The target is the N-terminal domain of an ATP synthase F1 delta/epsilon subunit from Candidatus Levybacteria. Its binding site spans several strands and neighbouring loops, mixing hydrophobic and charged side chains.

Target sequence: MKPKLNSRTISVVIKNKDGVVFEGDAKALTSINEKGIFDVLPLHENFVSVVRDFIRIHKANGTSQDIKIGEGVIKVIQNKVNVYVGFRA

The binder is a 124-residue nanobody, numbered sequentially rather than by an antibody convention.

Starting sequence: QVKLEESGGGLVQAGGSLRLSCAASERLFERDAVAWFRQAPGAEREFVAVIRFSIDLRYYADSVKGRFTISRDNAKVTVYLQMNNLKREDTAVYFCAVIRNRPSLSLADDYDYWGQGTQVTVSS

Predicted structure:
Amino acid sequence: MKPKLNSRTISVVIKNKDGVVFEGDAKALTSINEKGIFDVLPLHENFVSVVRDFIRIHKANGTSQDIKIGEGVIKVIQNKVNVYVGFRA
Amino acid sequence: QVKLEESGGGLVQAGGSLRLSCAASERLFERDAVAWFRQAPGAEREFVAVIRFSIDLRYYADSVKGRFTISRDNAKVTVYLQMNNLKREDTAVYFCAVIRNRPSLSLADDYDYWGQGTQVTVSS
């Protein structure tokens, strides 16, 4: 099967009840769930999980951005990553 | 398929340092993560540290944070664990392991390939 997705980036959108907190492309995303530390890379299988504490965005230029969160849910479909975070943990 | 061999373990005084190596039988993929786990007698394997190659992610268990450093060589065939300020609680068999296709990085059961382990013993 040939991949149909960009092998280098994921498209990340992070929202809370008030709107978009972050939107952009990234090499990967790192966060914590009930099993511990995890990351999401391009072309991973579909994935739904709880997230807590932080979301780290790994940018193409080699830098990262940490977004502090309480608790939320991440949904990964192909290379589209949607995160819904609660207001105050 | 990938064979891993740990080395660098041994007996060391509390407060001392050791450097463990994990040699892979072949070049690891950019997407791979390599972790160190440890197991004391009568305990389950405990996550220590992980590096994900493609993003150079480095993450540590709270018990070793600030004392241990994970790194890799440029050829992606060896991963290192530098252990400083060692404590008696660090005594264990240390294992390296590789995971390729799962997002969870700290669960031993998710790791695909394992080394045989190397003993680290910290004396007072």

Every structure and outcome here is computed, not measured. Each candidate is made from, and compared with, the working design, meaning the best so far. Substitutions are always in the binder, and target residues are marked as such.

## Candidate 1

Problem: Would dropping L105→I from consideration mean missing a better binder?

Solution: No, predicted binding declines sharply. L105, in CDR3, packs against target I37 and F38 and forms a backbone hydrogen bond with that isoleucine. With I105, the binder cannot be placed reliably. Branching at the β-carbon may crowd this close backbone pairing.

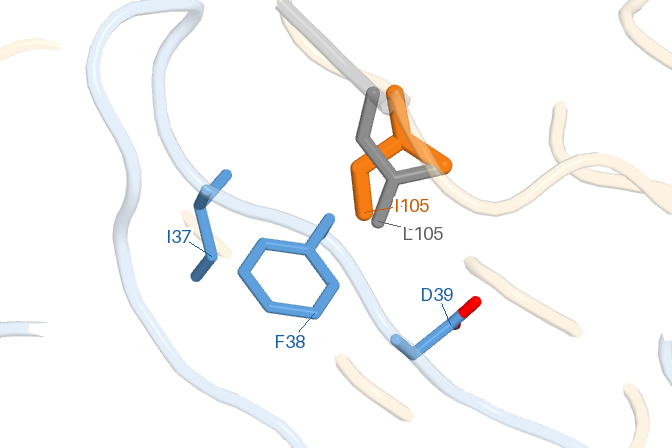
L105→I beside target I37, F38 and D39, with the old side chain gray, the new one orange and the target blue. The close-ups each come from a single predicted structure, whose polar contacts are dashed; the text goes by what most predictions agree on, which may be fewer bonds.

## Candidate 2

Problem: How does S106→D affect binding strength?

Solution: Predicted strength falls steeply. S106, in CDR3, hydrogen-bonds to the backbone of target K35, and aspartate leaves no dependable complex. Despite the nearby lysine, a carboxylate may be poorly suited to facing backbone oxygens.

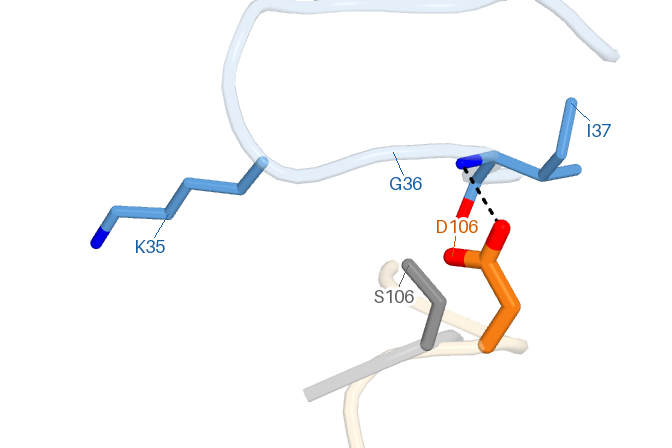
S106→D beside target K35, G36 and I37.

## Candidate 3

Problem: Could you say whether R31→K is favourable?

Solution: It is predicted to be unfavourable. In CDR1, R31 rests on target L41 and hydrogen-bonds to the backbone of target P42. Lysine keeps the packing but loses the bond, and binder L57 leaves target T30. Arginine's reach and extra donors probably matter beyond its charge.

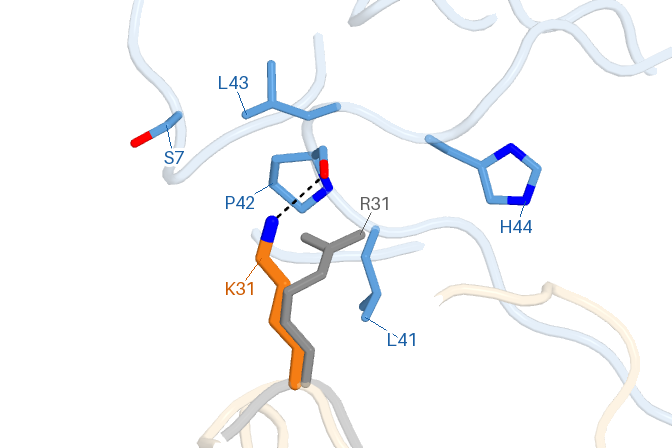
R31→K near target L41, P42 and H44.

## Candidate 4

Problem: Is binding up, down or flat after P103→L?

Solution: About flat, by prediction. P103, in CDR3, touches target F38 and F47 and pairs its backbone with target D39. Leucine keeps all this and also reaches target V40 and H44, so extra hydrophobic contact here apparently earns little.

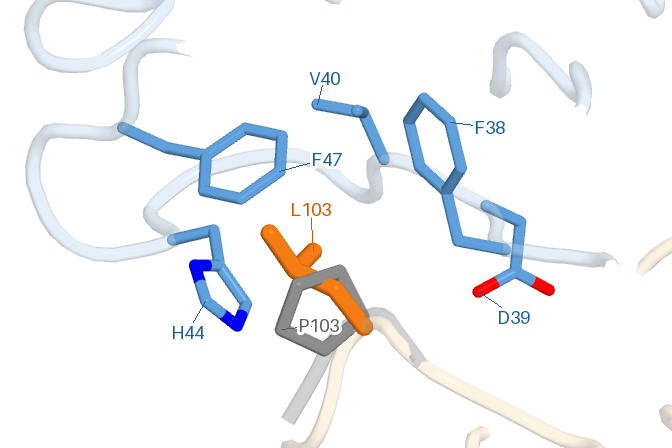
P103→L among target F38, D39, V40, H44 and F47.

## Candidate 5

Problem: Would L105→V make the binder better?

Solution: Probably not; it looks far worse in the model. No credible pose remains to replace leucine's contacts with target I37 and F38. Valine shares isoleucine's β-branch, which strengthens the inference that shape matters here as well as hydrophobicity.

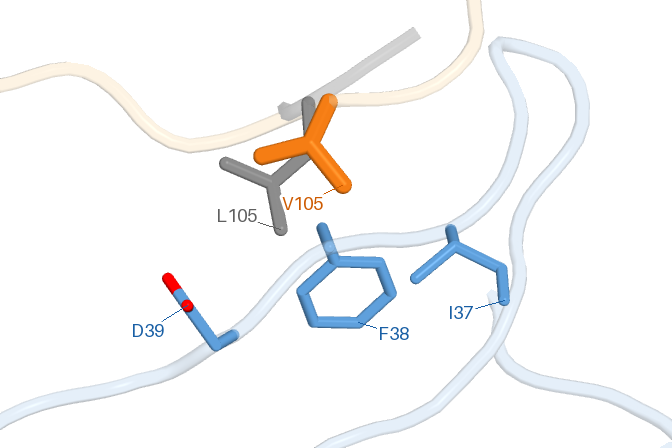
L105→V beside target I37, F38 and D39.

## Candidate 6

Problem: Would discarding the pair R52→S and P103→V cost us a better binder?

Solution: No, predicted binding drops heavily, and the binder's placement becomes uncertain. R52, in CDR2, forms a salt bridge with target D39 and lies against target L41, both probably beyond serine's reach. Valine might also disturb the backbone pairing of position 103 with target D39, so neither substitution can be blamed alone.

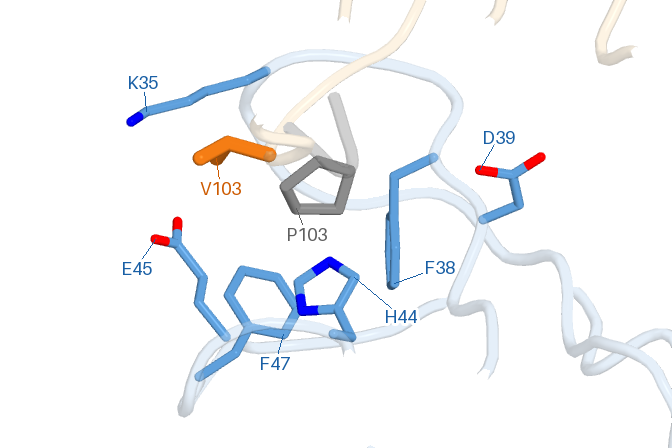
P103→V near target F38, D39, H44 and F47.

## Candidate 7

Problem: Identify the effect of N101→R on binding strength.

Solution: Predicted strength increases, and R101 enters the working design. N101, in CDR3, only grazes target H44 and E45, whereas R101 makes a backbone-to-backbone hydrogen bond with the glutamate. Because the bond uses no side chain, arginine may act by shifting the loop. Meanwhile, binder R31 loses its bond to target P42, and binder L57 its contact with target T30.

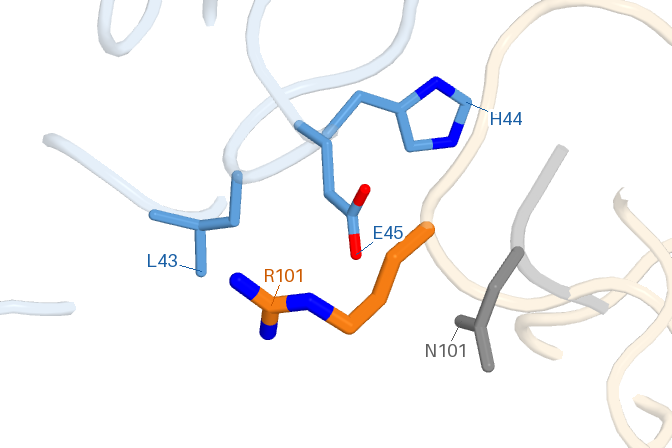
N101→R near target L43, H44 and E45.

## Candidate 8

Problem: Is I55→L a favourable change?

Solution: No, the prediction is unfavourable. I55, in CDR2, nestles against target K27, A28, D39 and H58, while leucine retains only the first. Binder R101 and R102 also lose their backbone bond and salt bridge to target E45. Gains at binder R31, L57 and Y59 do not compensate, suggesting that isoleucine's shape fits this patch better.

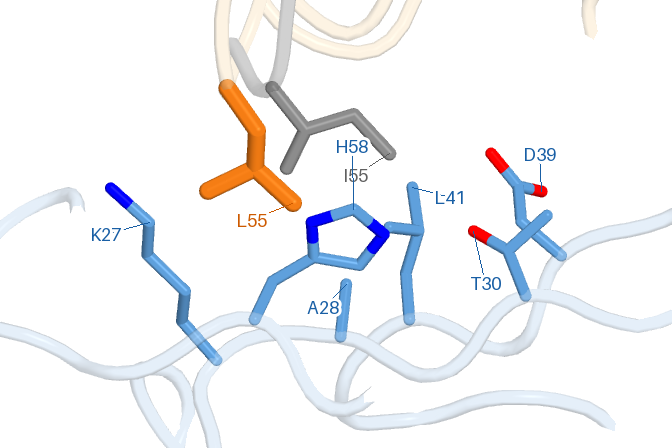
I55→L near target K27, A28, D39 and H58.

## Candidate 9

Problem: After Y59→G, does binding go up, go down or stay flat?

Solution: Far down, in the prediction, with no trustworthy pose. Y59, at the end of CDR2, lays its ring against target I37. Glycine removes that hydrophobic cover and may also loosen the binder's own strand.

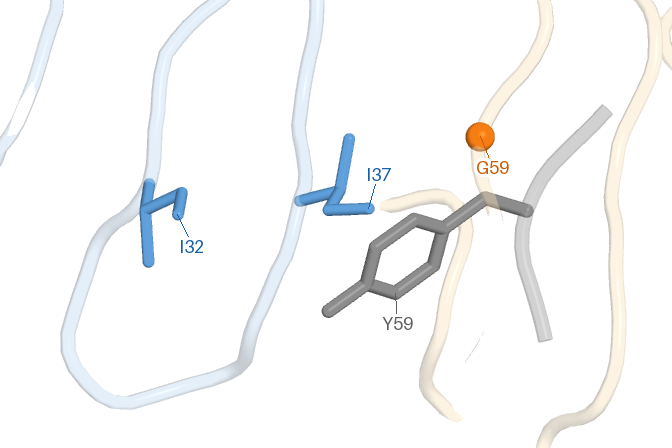
Y59→G near target I32 and I37.

## Candidate 10

Problem: Would P103→N improve the binder?

Solution: Probably, yes; predicted binding improves, and N103 joins the working design. Asparagine gives up proline's packing on target F38 and F47 but preserves the backbone pairing with target D39. It adds hydrogen bonds to that residue's backbone and to target H44, against which it also packs. These polar bonds seem more useful than leucine's extra bulk.

Elsewhere, binder R31 regains its bond to target P42, and binder L57 meets target T30 and H58. The bonds from binder R101 and R102 to target E45 disappear, so they are evidently dispensable in this model.

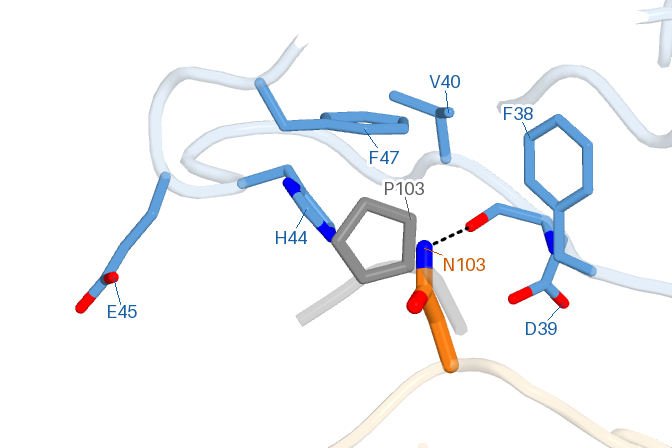
P103→N among target F38, D39, H44 and F47.

## Candidate 11

Problem: If we set Y59→R aside, do we overlook a better binder?

Solution: No, computed binding is much weaker. Tyrosine now touches target I37 and F54. Arginine touches both too, but brings a positive charge close to target R56. Repulsion is a likely cause, and together with the glycine result it suggests a need for uncharged bulk.

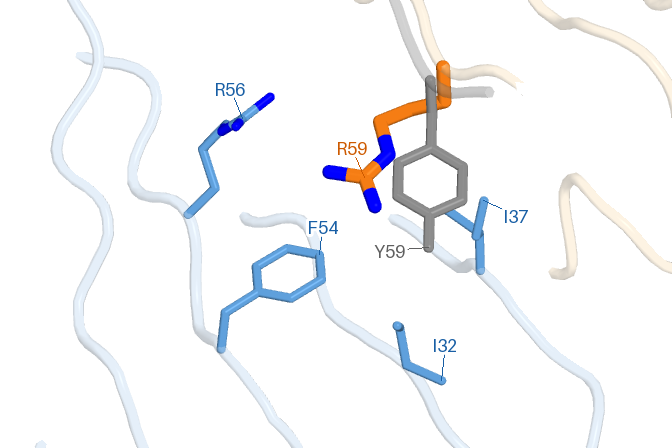
Y59→R near target I37, F54 and R56.

## Candidate 12

Problem: What do I55→K and S106→R together do to binding strength?

Solution: Predicted strength decreases greatly, and no convincing complex forms. I55 packs against target K27, A28 and H58, while S106 bonds to the backbone of target K35 and I37. Each substitution puts a long, positive side chain near a target lysine, so either or both could be responsible.

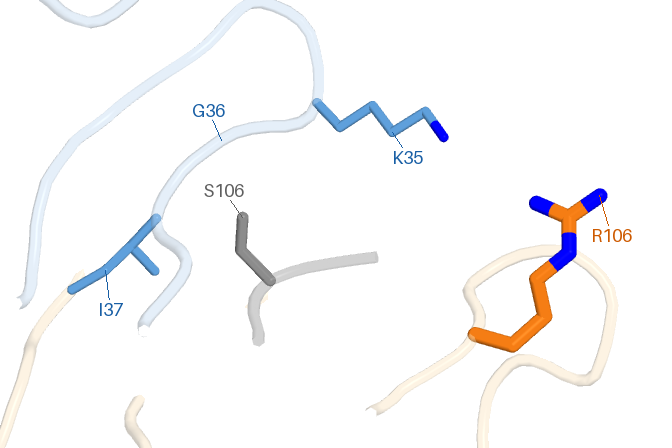
S106→R, with the variant laid onto the earlier design's pose, beside target K35, G36 and I37.

## Candidate 13

Problem: Could you tell whether S104→Q with S106→A is favourable?

Solution: Yes, the pair is predicted to be favourable, and both substitutions are carried forward. S104, in CDR3, simply rests against target K35. Glutamine keeps that contact and adds hydrogen bonds to target N33 and the backbone of target K35 and G36. Alanine surrenders the hydrogen bonds of S106 and only brushes the target, while binder R52 loses some packing on target D39. Glutamine's longer reach plausibly drives the gain, but neither substitution is tested alone.

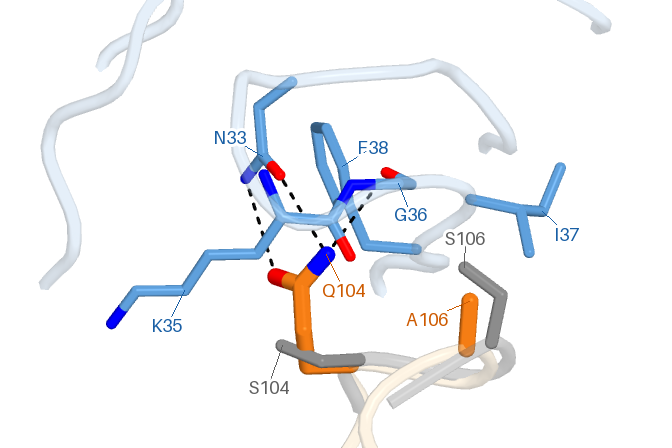
S104→Q and S106→A near target N33, K35, G36 and I37.

## Candidate 14

Problem: Up, down or flat: where does R102→S leave binding?

Solution: Down, according to the model. Neither side chain at this CDR3 position makes lasting contact with the target, so direct contacts do not explain it. However, binder Q104 loses its bonds to the backbone of target K35 and G36, and binder L105 leaves target D39. Although binder R52 and L107 gain packing, the losses hint that R102 helps position the loop.

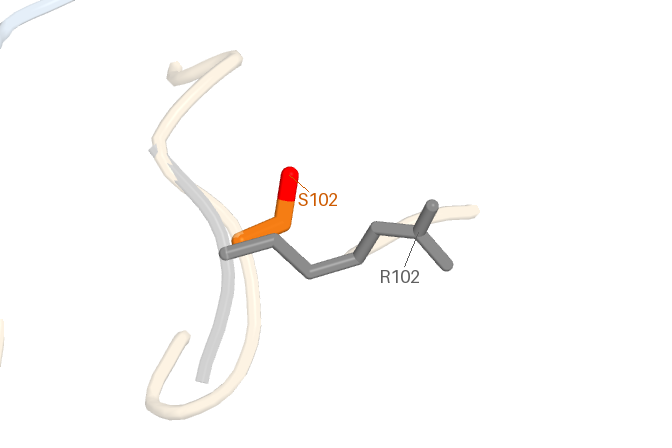
R102→S, with no target residue close enough to be drawn.

## Candidate 15

Problem: Would Q104→G with A106→S make a better binder?

Solution: Probably not; the prediction is far worse. Serine restores a hydrogen bond to the backbone of target K35, and binder L105 and L107 gain packing. Glycine, however, loses glutamine's bonds to target N33, K35 and G36 and merely skims target I37 and F38. Since earlier working designs accommodate S106, glycine is the likelier culprit, perhaps also through added flexibility.

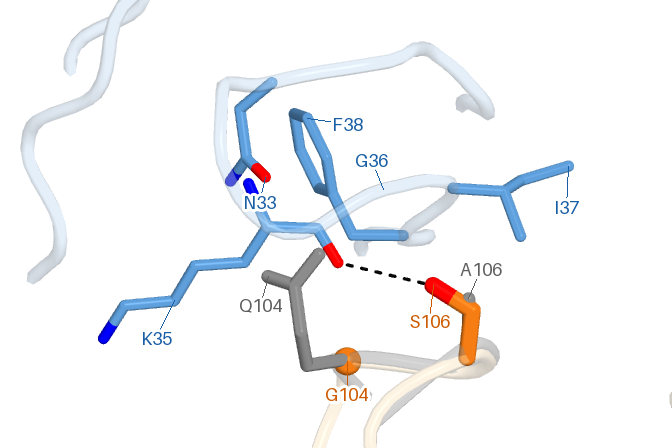
Q104→G and A106→S near target N33, K35, G36 and F38.

## Candidate 16

Problem: Would passing over N103→G mean losing a better binder?

Solution: No, predicted binding declines a great deal. Glycine still bonds to target D39 through its backbone, but asparagine's side-chain bonds to target D39 and H44 vanish. Binder R31 and R52 also lose target L41, and the former its bond to target P42, despite new contacts from binder S54, R102 and Q104. Backbone pairing alone seems insufficient to hold the arrangement.

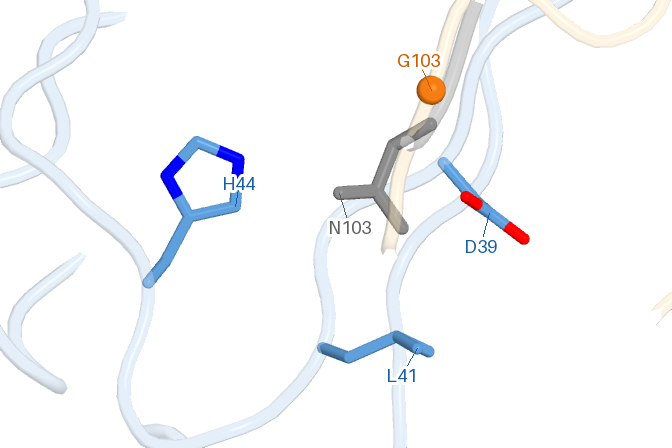
N103→G near target D39, L41 and H44.

## Candidate 17

Problem: Identify the combined impact of S54→K and I55→P on binding strength.

Solution: Predicted strength decreases markedly. In CDR2, S54 lightly touches target K27 and L41, and lysine keeps only the latter. Proline trades isoleucine's contacts with target K27 and H58 for target L41, retaining target A28. Lost packing, a constrained backbone or charge repulsion could each contribute, and the pair does not separate them.

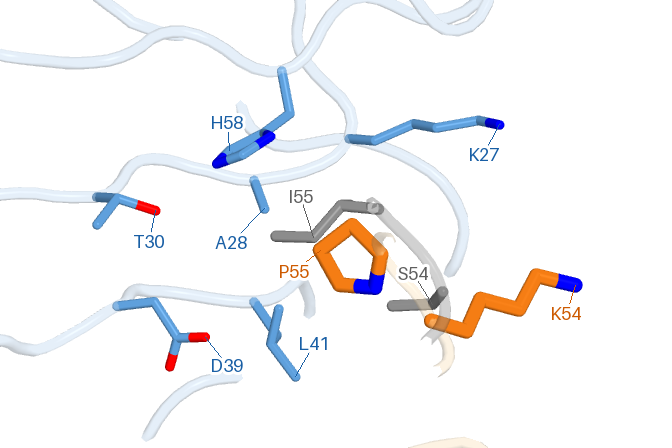
S54→K and I55→P near target K27, A28, L41 and H58.

## The resulting design

Candidate 13 is the best overall, carrying N101→R, P103→N, S104→Q and S106→A. It is predicted to bind far better than the starting design, with a confidently modelled interface.

Final sequence: QVKLEESGGGLVQAGGSLRLSCAASERLFERDAVAWFRQAPGAEREFVAVIRFSIDLRYYADSVKGRFTISRDNAKVTVYLQMNNLKREDTAVYFCAVIRRRNQLALADDYDYWGQGTQVTVSS

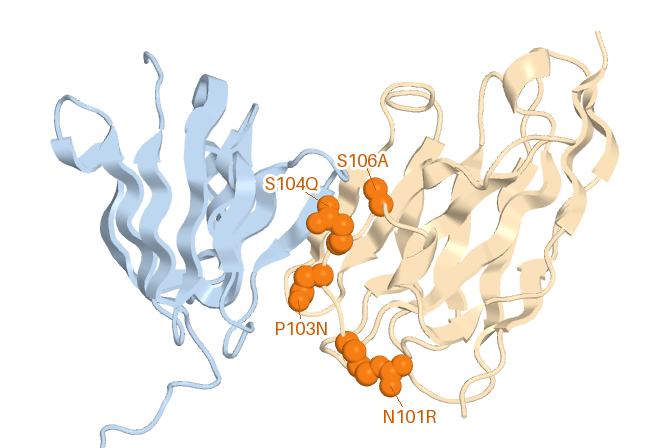
The whole final complex, with the target pale blue, the binder pale orange and side chains that differ from the start as orange spheres.

## What this target wants

The predictions favor a CDR3 that pairs its backbone with target I37 and D39, through binder positions 105 and 103, and adds neutral hydrogen-bonding side chains. Asparagine at 103 engages target D39 and H44, while glutamine at 104 reaches target N33, K35 and G36. Position 105 prefers leucine to β-branched residues, and 106 appears to need something small and uncharged. Arginines at 101 and 102 are favored despite making no steady final contact, possibly because they shape the loop.

Around this core, the models favor binder R31 bonding to target P42 and binder R52 forming a salt bridge with target D39, both resting on target L41. Hydrophobic side chains complete the interface: binder I55 on target K27, A28 and H58, binder L57 on target T30 and H58, and binder Y59 on target I37 and F54. The binder's framework F47 also meets target I37.

The predictions argue against glycine at binder positions 59, 103 and probably 104, against charge at 106, and against positive charge near target R56. Even conservative swaps at binder positions 31, 55 and 105 lower predicted binding, so exact shape appears to count as much as chemical class.